User: The target is a putative zinc ribbon domain-containing protein from Bacteroidota.

Target sequence: MKTTDMNICQNCGIPIRSMSDFGTYADGSANTDYCFDCYQDGLFTDHIITLEEKMARNIAIAQKLGMTRSKAHQMAKSKLRGLSRWHKSRKKVSSKKKEQGDT

Starting minibinder: SAARRRRARRVLRRLIRELYRAILRSKSPREAYRLARRVVRRFRERYGRRHPELARVFAALLRAIDAGDALALANIDRPISEVFNRSLARQ

Predicted starting complex, target first:
């Protein structure tokens, strides 16, 4: 994939500038939506798999920094909607399907 | 080099993780900012010379911490990504 510096990891938000820094699908091909450290072998490496879990963590961080609960909720929703991993409202996938980290 | 850029990205990911861990374990907003400042200073000391492209990220984070900018810090990966992109785009 050819871009100047516009690839942003859709999991962590960090720019990806080198072909070797892209994540990989299970067949080894590059996934240009994620960086190497976030997505490997077709799976997210952090094993946090639900939007709900990610939202709760972001809200807690904002509240620890002194935000009101309302602003923290609004900020967390806005932040995660901008990243395509979380756009689809992924549900927790623990016991129903193959889990990340089992393969 | 590509290897150095990959290492810088890993440092940045580790920084974000350590920042969030420190903030989440704090007992008050004042402590959260203090712990966050300590984490950023530690990373700047350890990695700043080796990864000059991260220096702007460290500086931006310290400015946000010193200003008490909760919004900027709660969106760490967004501000860090934006600063990092601007750093690389400059000639």
């Amino acid at each position: 994939m050819k871009t100047t510096d516009m690839n942003i990891c859709q999991n962590c938000g960090i720019p990806i500038r080198s072909m070797s820094d892209f994540g990989t699908y299970a067949d080894g091909s590059a996934n240009t939506d994620y960086c190497f450290d976030c997505y490997q072998d077709g799976l997210f490496t952090d094993h946090i798999i639900t939007l709900e879990e990610k939202m709760a963590r972001n809200i807690a961080i904002a509240q620890k920094l002194g935000m009101t609960r309302s602003k923290a909720h609004q900020m967390a929703k806005s932040k995660l909607r901008g990243l395509s991993r979380w756009h689809k409202s992924r549900k927790k996938v623990s016991s129903k399907k193959k889990e990340q980290g089992d393969t | 080099s590509a290897a150095r850029r990959r290492r810088a990205r890993r440092v940045l990911r580790r920084l974000i993780r350590e920042l969030y861990r420190a903030i989440l374990r704090s007992k008050s907003p004042r402590e959260a900012y203090r712990l966050a400042r300590r984490v950023v200073r530690r990373f700047r000391e350890r990695y700043g010379r080796r990864h000059p492209e991260l220096a702007r990220v460290f500086a931006a984070l310290l400015r946000a911490i010193d200003a008490g900018d909760a919004l900027a810090l709660a969106n760490i990966d967004r501000p860090i990504s934006e600063v990092f992109n601007r750093s690389l785009a400059r000639q």

Model: All structures and outcomes here come from computer prediction, with nothing measured in the lab.

User: What does the first step, R10K in the binder's helix 1, do?

Model: It comes out level with the starting design in the prediction. R10 rests against target D37, while lysine keeps the charge but finds no lasting partner, so that contact seems dispensable.

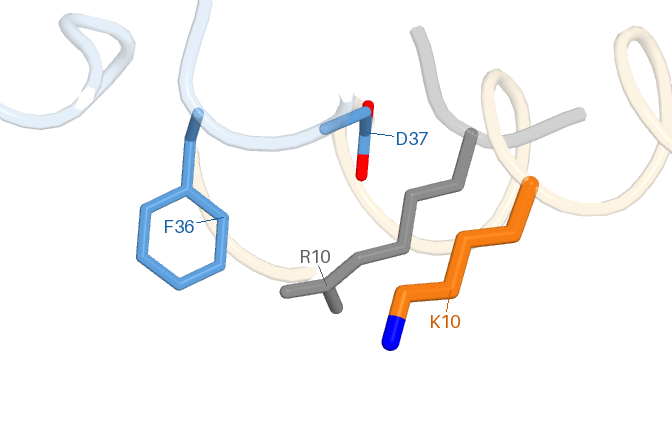
R10K near target F36 and D37, with the old side chain gray, the new one orange and target residues blue. Throughout, dashed lines are the polar contacts of just the one model drawn; the text counts only contacts that most of the models share.

User: What about R5Y, in the same helix?

Model: The prediction is about even. Arginine only grazes target D21, and the tyrosine ring merely brushes target I14, P15 and D21.

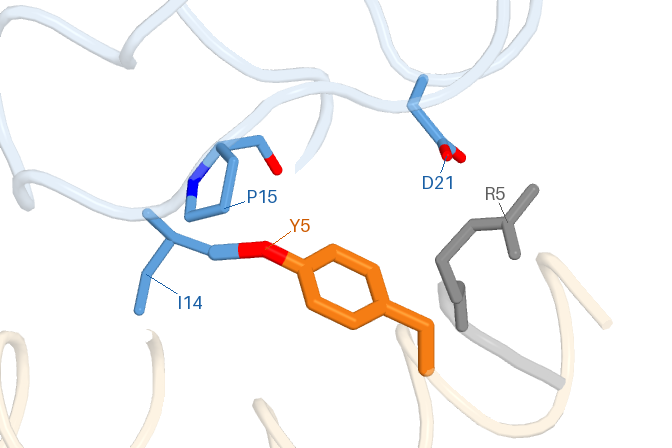
R5Y with target I14, P15 and D21.

User: And R6I next door?

Model: It comes out neither ahead nor behind. Faint contacts with target S20 and D21 disappear and the binder settles differently, at no apparent cost.

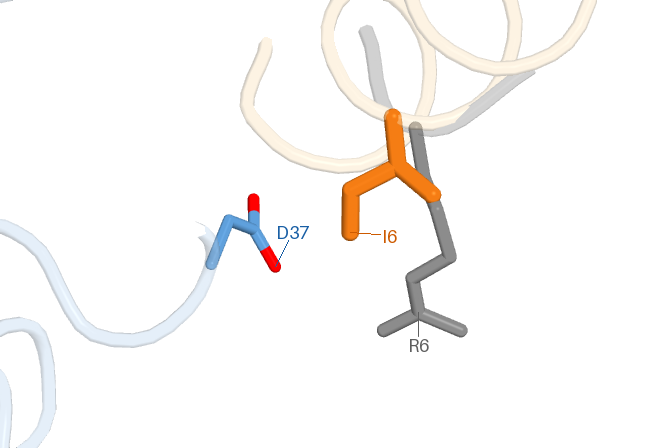
R6I with target D37, the old binder overlaid on the new pose.

User: What if R10E reverses the charge at position 10?

Model: The result is a tie. Glutamate hardly reaches target D37, and binder R9 moves against that residue instead, which may compensate.

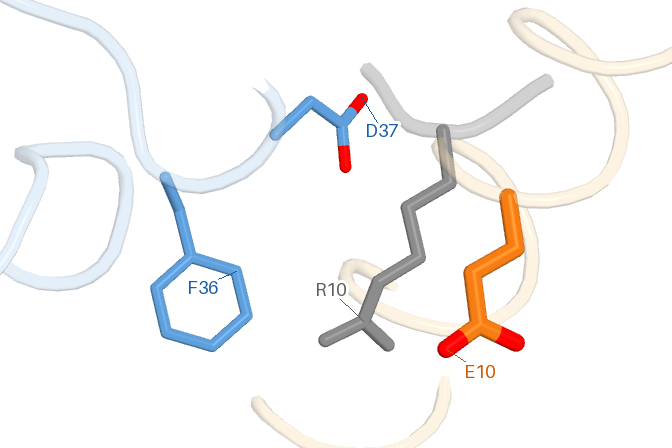
R10E with target F36 and D37.

User: How does S26D fare, in the loop after helix 1?

Model: It comes out behind in the prediction. S26 hydrogen-bonds through its backbone to target K64, but the variant cannot be placed reliably. An acid near a lysine looks reasonable, so the contacts leave this unexplained.

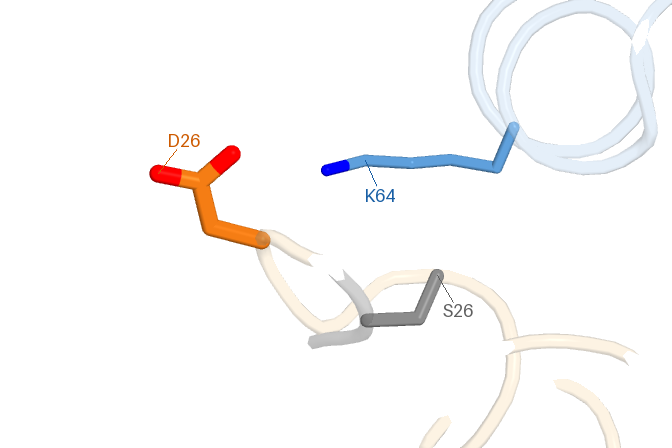
S26D with target K64, the variant overlaid on the earlier pose.

User: And I23A, in helix 1?

Model: This substitution falls behind. I23 nestles among target I61, K64 and L65, and with alanine the binding arrangement becomes uncertain. A methyl group is probably too small to fill that hydrophobic patch.

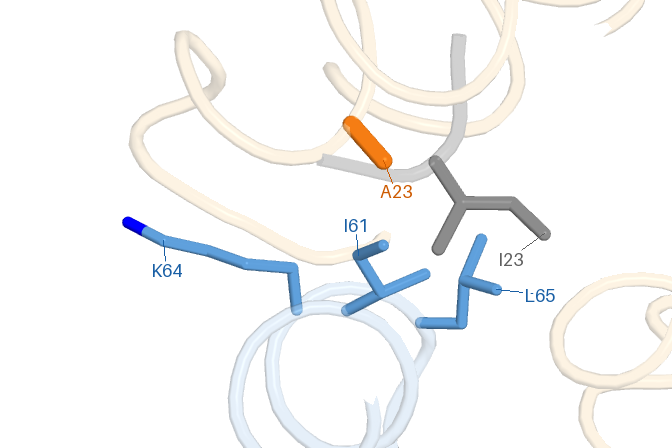
I23A with target I61, K64 and L65.

User: What happens with R78Y and S81M together in helix 5?

Model: The pair draws level with the best design so far. Position 78 swaps a faint contact with target K79 for faint ones with C12 and L83. M81 leans on target I14 but gives up serine's hydrogen bond to the G13 backbone, perhaps an even trade.

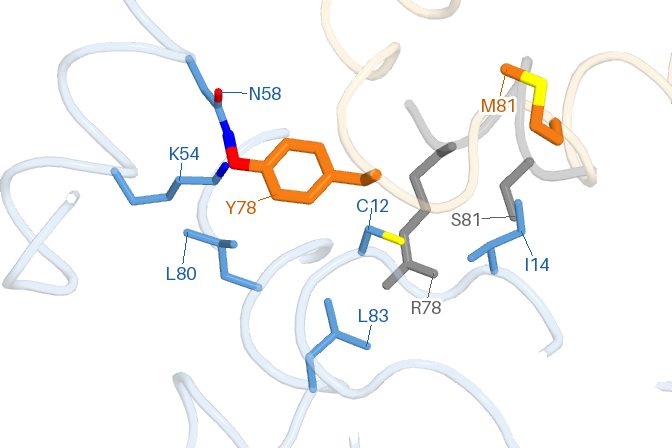
R78Y and S81M near target C12, I14 and L83, the old binder overlaid on the new pose.

User: And N85D, further along that helix?

Model: The prediction hardly changes. Asparagine lies against target P15, whereas aspartate forms a salt bridge with target R17. The new charge pair brings no net gain.

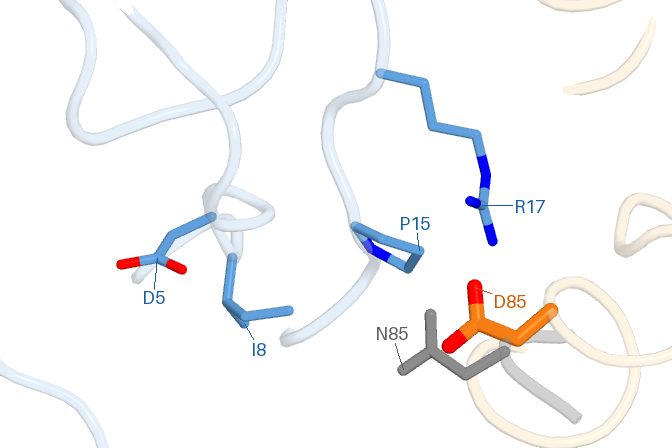
N85D near target P15 and R17.

User: What about R10L with L73E, in helices 1 and 4?

Model: They come out far behind. R10 touched target D37 and L73 touched target L65, and the variant has no dependable placement. Since position 10 tolerates other substitutions, a charge against hydrophobic L65 is the likelier cause, though it is not tested alone.

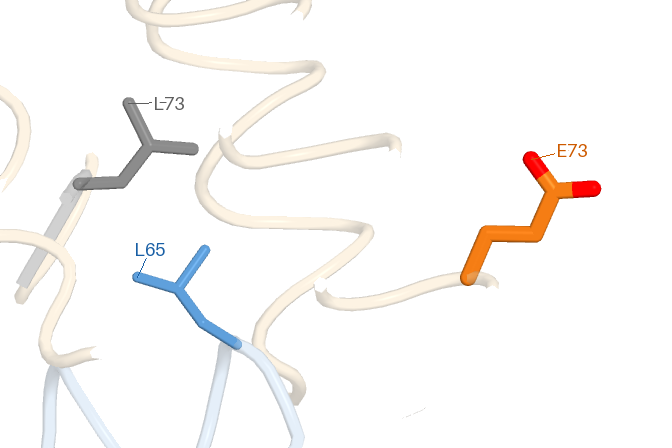
L73E with target L65, the variant overlaid on the earlier pose.

User: And A2E with D77K, in helices 1 and 5?

Model: This pair comes out far ahead in the prediction and becomes the best design so far. Position 2 loses only glancing contacts with target S18 and S20. D77 paired with target K79, whereas K77 lies along target C12, I14 and D37, forming a salt bridge with D37. The binder repositions, and its R9 gains hydrogen bonds to target S20. Lysine's greasy stem and charged tip plausibly suit this mixed surface, but neither substitution is isolated.

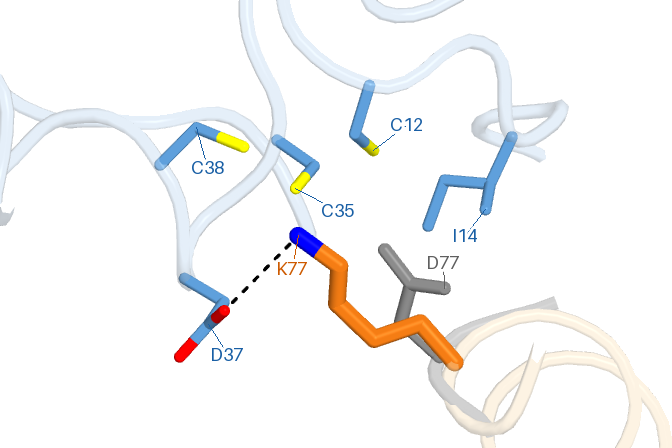
D77K near target C12, I14 and D37, the old binder overlaid on the new pose.

User: With both carried forward, what do S26N in the loop and R78E in helix 5 do?

Model: They come out about even. N26 keeps the backbone bond to target K64. R78 sat on target P15, near the like-charged R17, while E78 touches I14 and P15 and pairs with K79. The charges look better matched, but binder L71 loses target M75, possibly offsetting that.

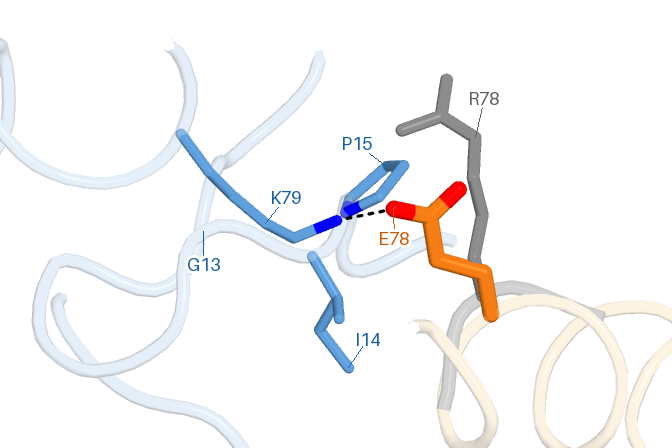
R78E near target I14, P15 and K79.

User: What about S26A in that loop?

Model: It ties with the best design so far. The bond to target K64 survives, as it needs only the binder's backbone, although binder R13 loses touch with target Q40. Serine's hydroxyl appears unnecessary.

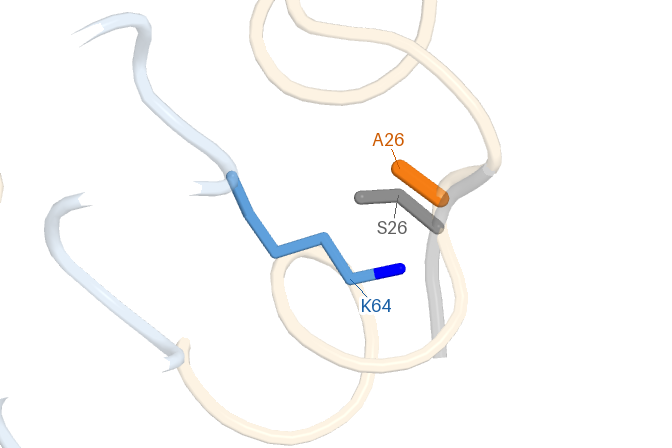
S26A with target K64.

User: How do K77F and N85D do in helix 5?

Model: The prediction puts them far behind, with no trustworthy arrangement. Phenylalanine cannot reproduce K77's salt bridge to target D37. N85 now hydrogen-bonds to target D21, which aspartate could repel, so its earlier neutrality may not carry over. Either substitution could be responsible.

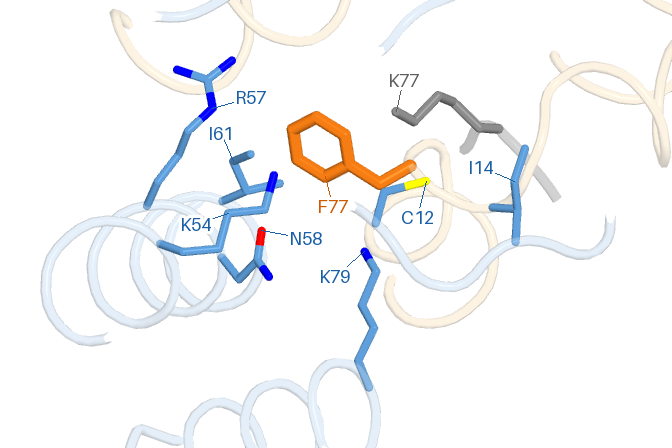
K77F near target C12, I14 and I61, the variant overlaid on the earlier pose.

User: And P29L with F84L, in helices 2 and 5?

Model: These land far behind, and the binder's position is left in doubt. P29 fitted against target L65 and G66, while F84 only skimmed target D21. Losing the compact, rigid proline may matter more, but the effects cannot be separated.

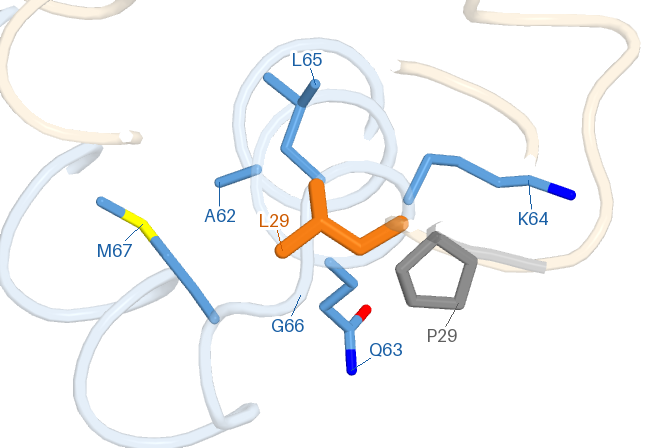
P29L near target L65 and G66, the variant overlaid on the earlier pose.

User: What about Y33N and A70V, in helices 2 and 4?

Model: Together they leave the prediction about where it was. Y33 covered target L65 and hydrogen-bonded to its backbone, whereas asparagine scarcely reaches it. V70 keeps alanine's contacts with target L65 and M67, and binder L71 loses M75. Valine's extra bulk may make up for the missing ring.

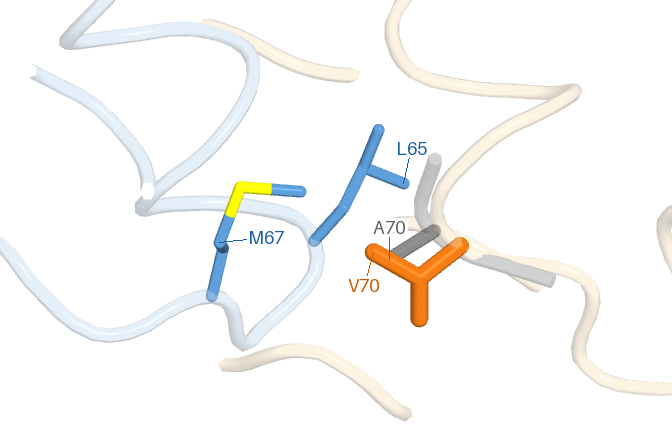
A70V with target L65 and M67.

User: And S81M by itself, in helix 5?

Model: It comes out ahead and is kept in the best design so far. Serine here only brushes target P15 and D21, while methionine reaches target F36, which binder L12 ceases to touch. A flexible hydrophobic chain likely suits that ring. The earlier tie involved R78Y and a different pose, with M81 on target I14.

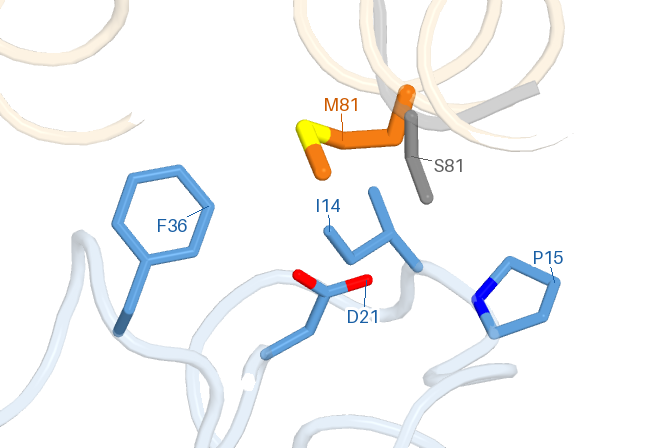
S81M with target I14, P15, D21 and F36.

User: What do I16R and K77S do, in helices 1 and 5?

Model: They trail far behind in the prediction. I16 rested on target D37, but arginine makes no stable contact, despite its complementary charge. S77 loses lysine's salt bridge to D37 and just grazes target I14. Binder R13 and M81 also leave target F36. The result fits a need for lysine at 77, though I16R may contribute.

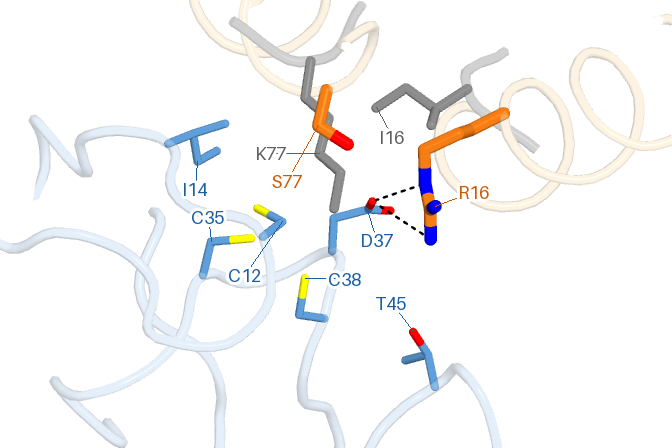
K77S and I16R near target C12, I14 and D37.

User: What about N75F, in the loop before helix 5, with N85R?

Model: The outcome is roughly level. F75 turns light contacts with target M75 and K79 into closer packing. R85 replaces a hydrogen bond to target D21 with a salt bridge, but crowds the like-charged target R17. Binder R9 also loses its bonds to target S20, so gains and losses may cancel.

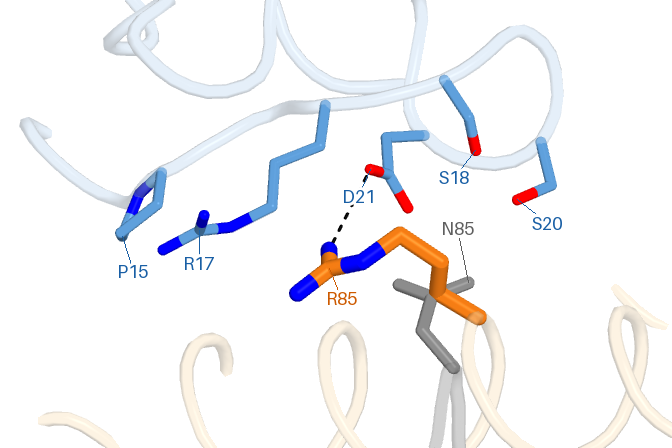
N85R near target R17, S20 and D21.

User: And N75D in that loop, with R78P in helix 5?

Model: This step comes out behind. D75 gains a salt bridge with target K79, and position 78 moves from target P15 to I14. However, binder R13 loses target F36 and Q40, and N85 loses its bond to target D21. Proline may distort the helix, though it is not tested alone.

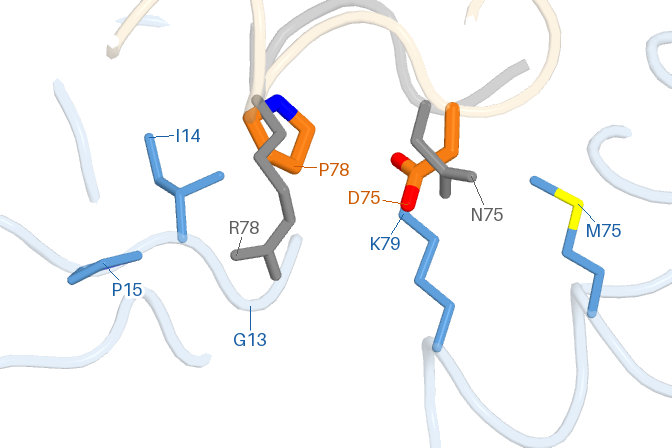
R78P and N75D near target I14, P15 and K79.

User: Which design is best overall?

Model: The one carrying A2E, D77K and S81M, which comes out far ahead of the start, with a confidently predicted interface.

Final sequence: SEARRRRARRVLRRLIRELYRAILRSKSPREAYRLARRVVRRFRERYGRRHPELARVFAALLRAIDAGDALALANIKRPIMEVFNRSLARQ

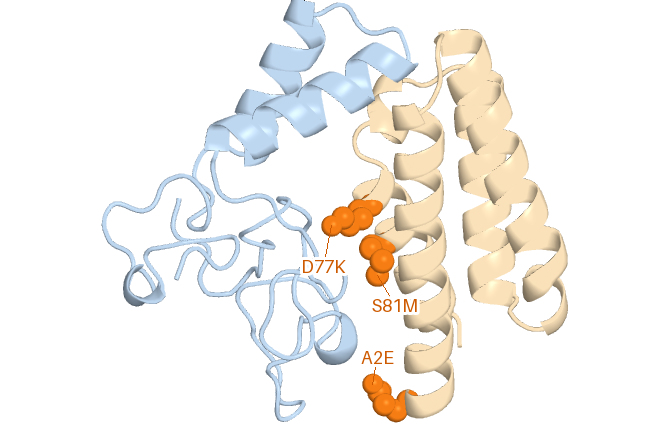
The final complex, target pale blue and binder pale orange, with side chains that differ from the start as orange spheres.

User: What does this target want from a binder?

Model: The predictions favor hydrophobic cover over target I61, L65, M67 and M75, supplied by binder Y20, I23, L24, P29 and helix 4 residues 70, 71, 73 and 74. Position 23 appears to need bulk, while the ring at 33 can go, at least alongside A70V.

At the target's loops, they favor lysine at binder position 77, spanning C12 and I14 to reach D37, and methionine at 81 against F36. Binder R9, R13 and N85 add polar links to target S20, D21 and Q40, and I16 rests on D37. Binder positions 5, 6 and 10 look permissive in the starting design.

The predictions argue against alanine at 23 and aspartate at 26. Less certainly, because the evidence comes from paired substitutions, they disfavor replacing K77 or P29, an acid at 73 and proline at 78. An added salt bridge alone does not guarantee stronger predicted binding.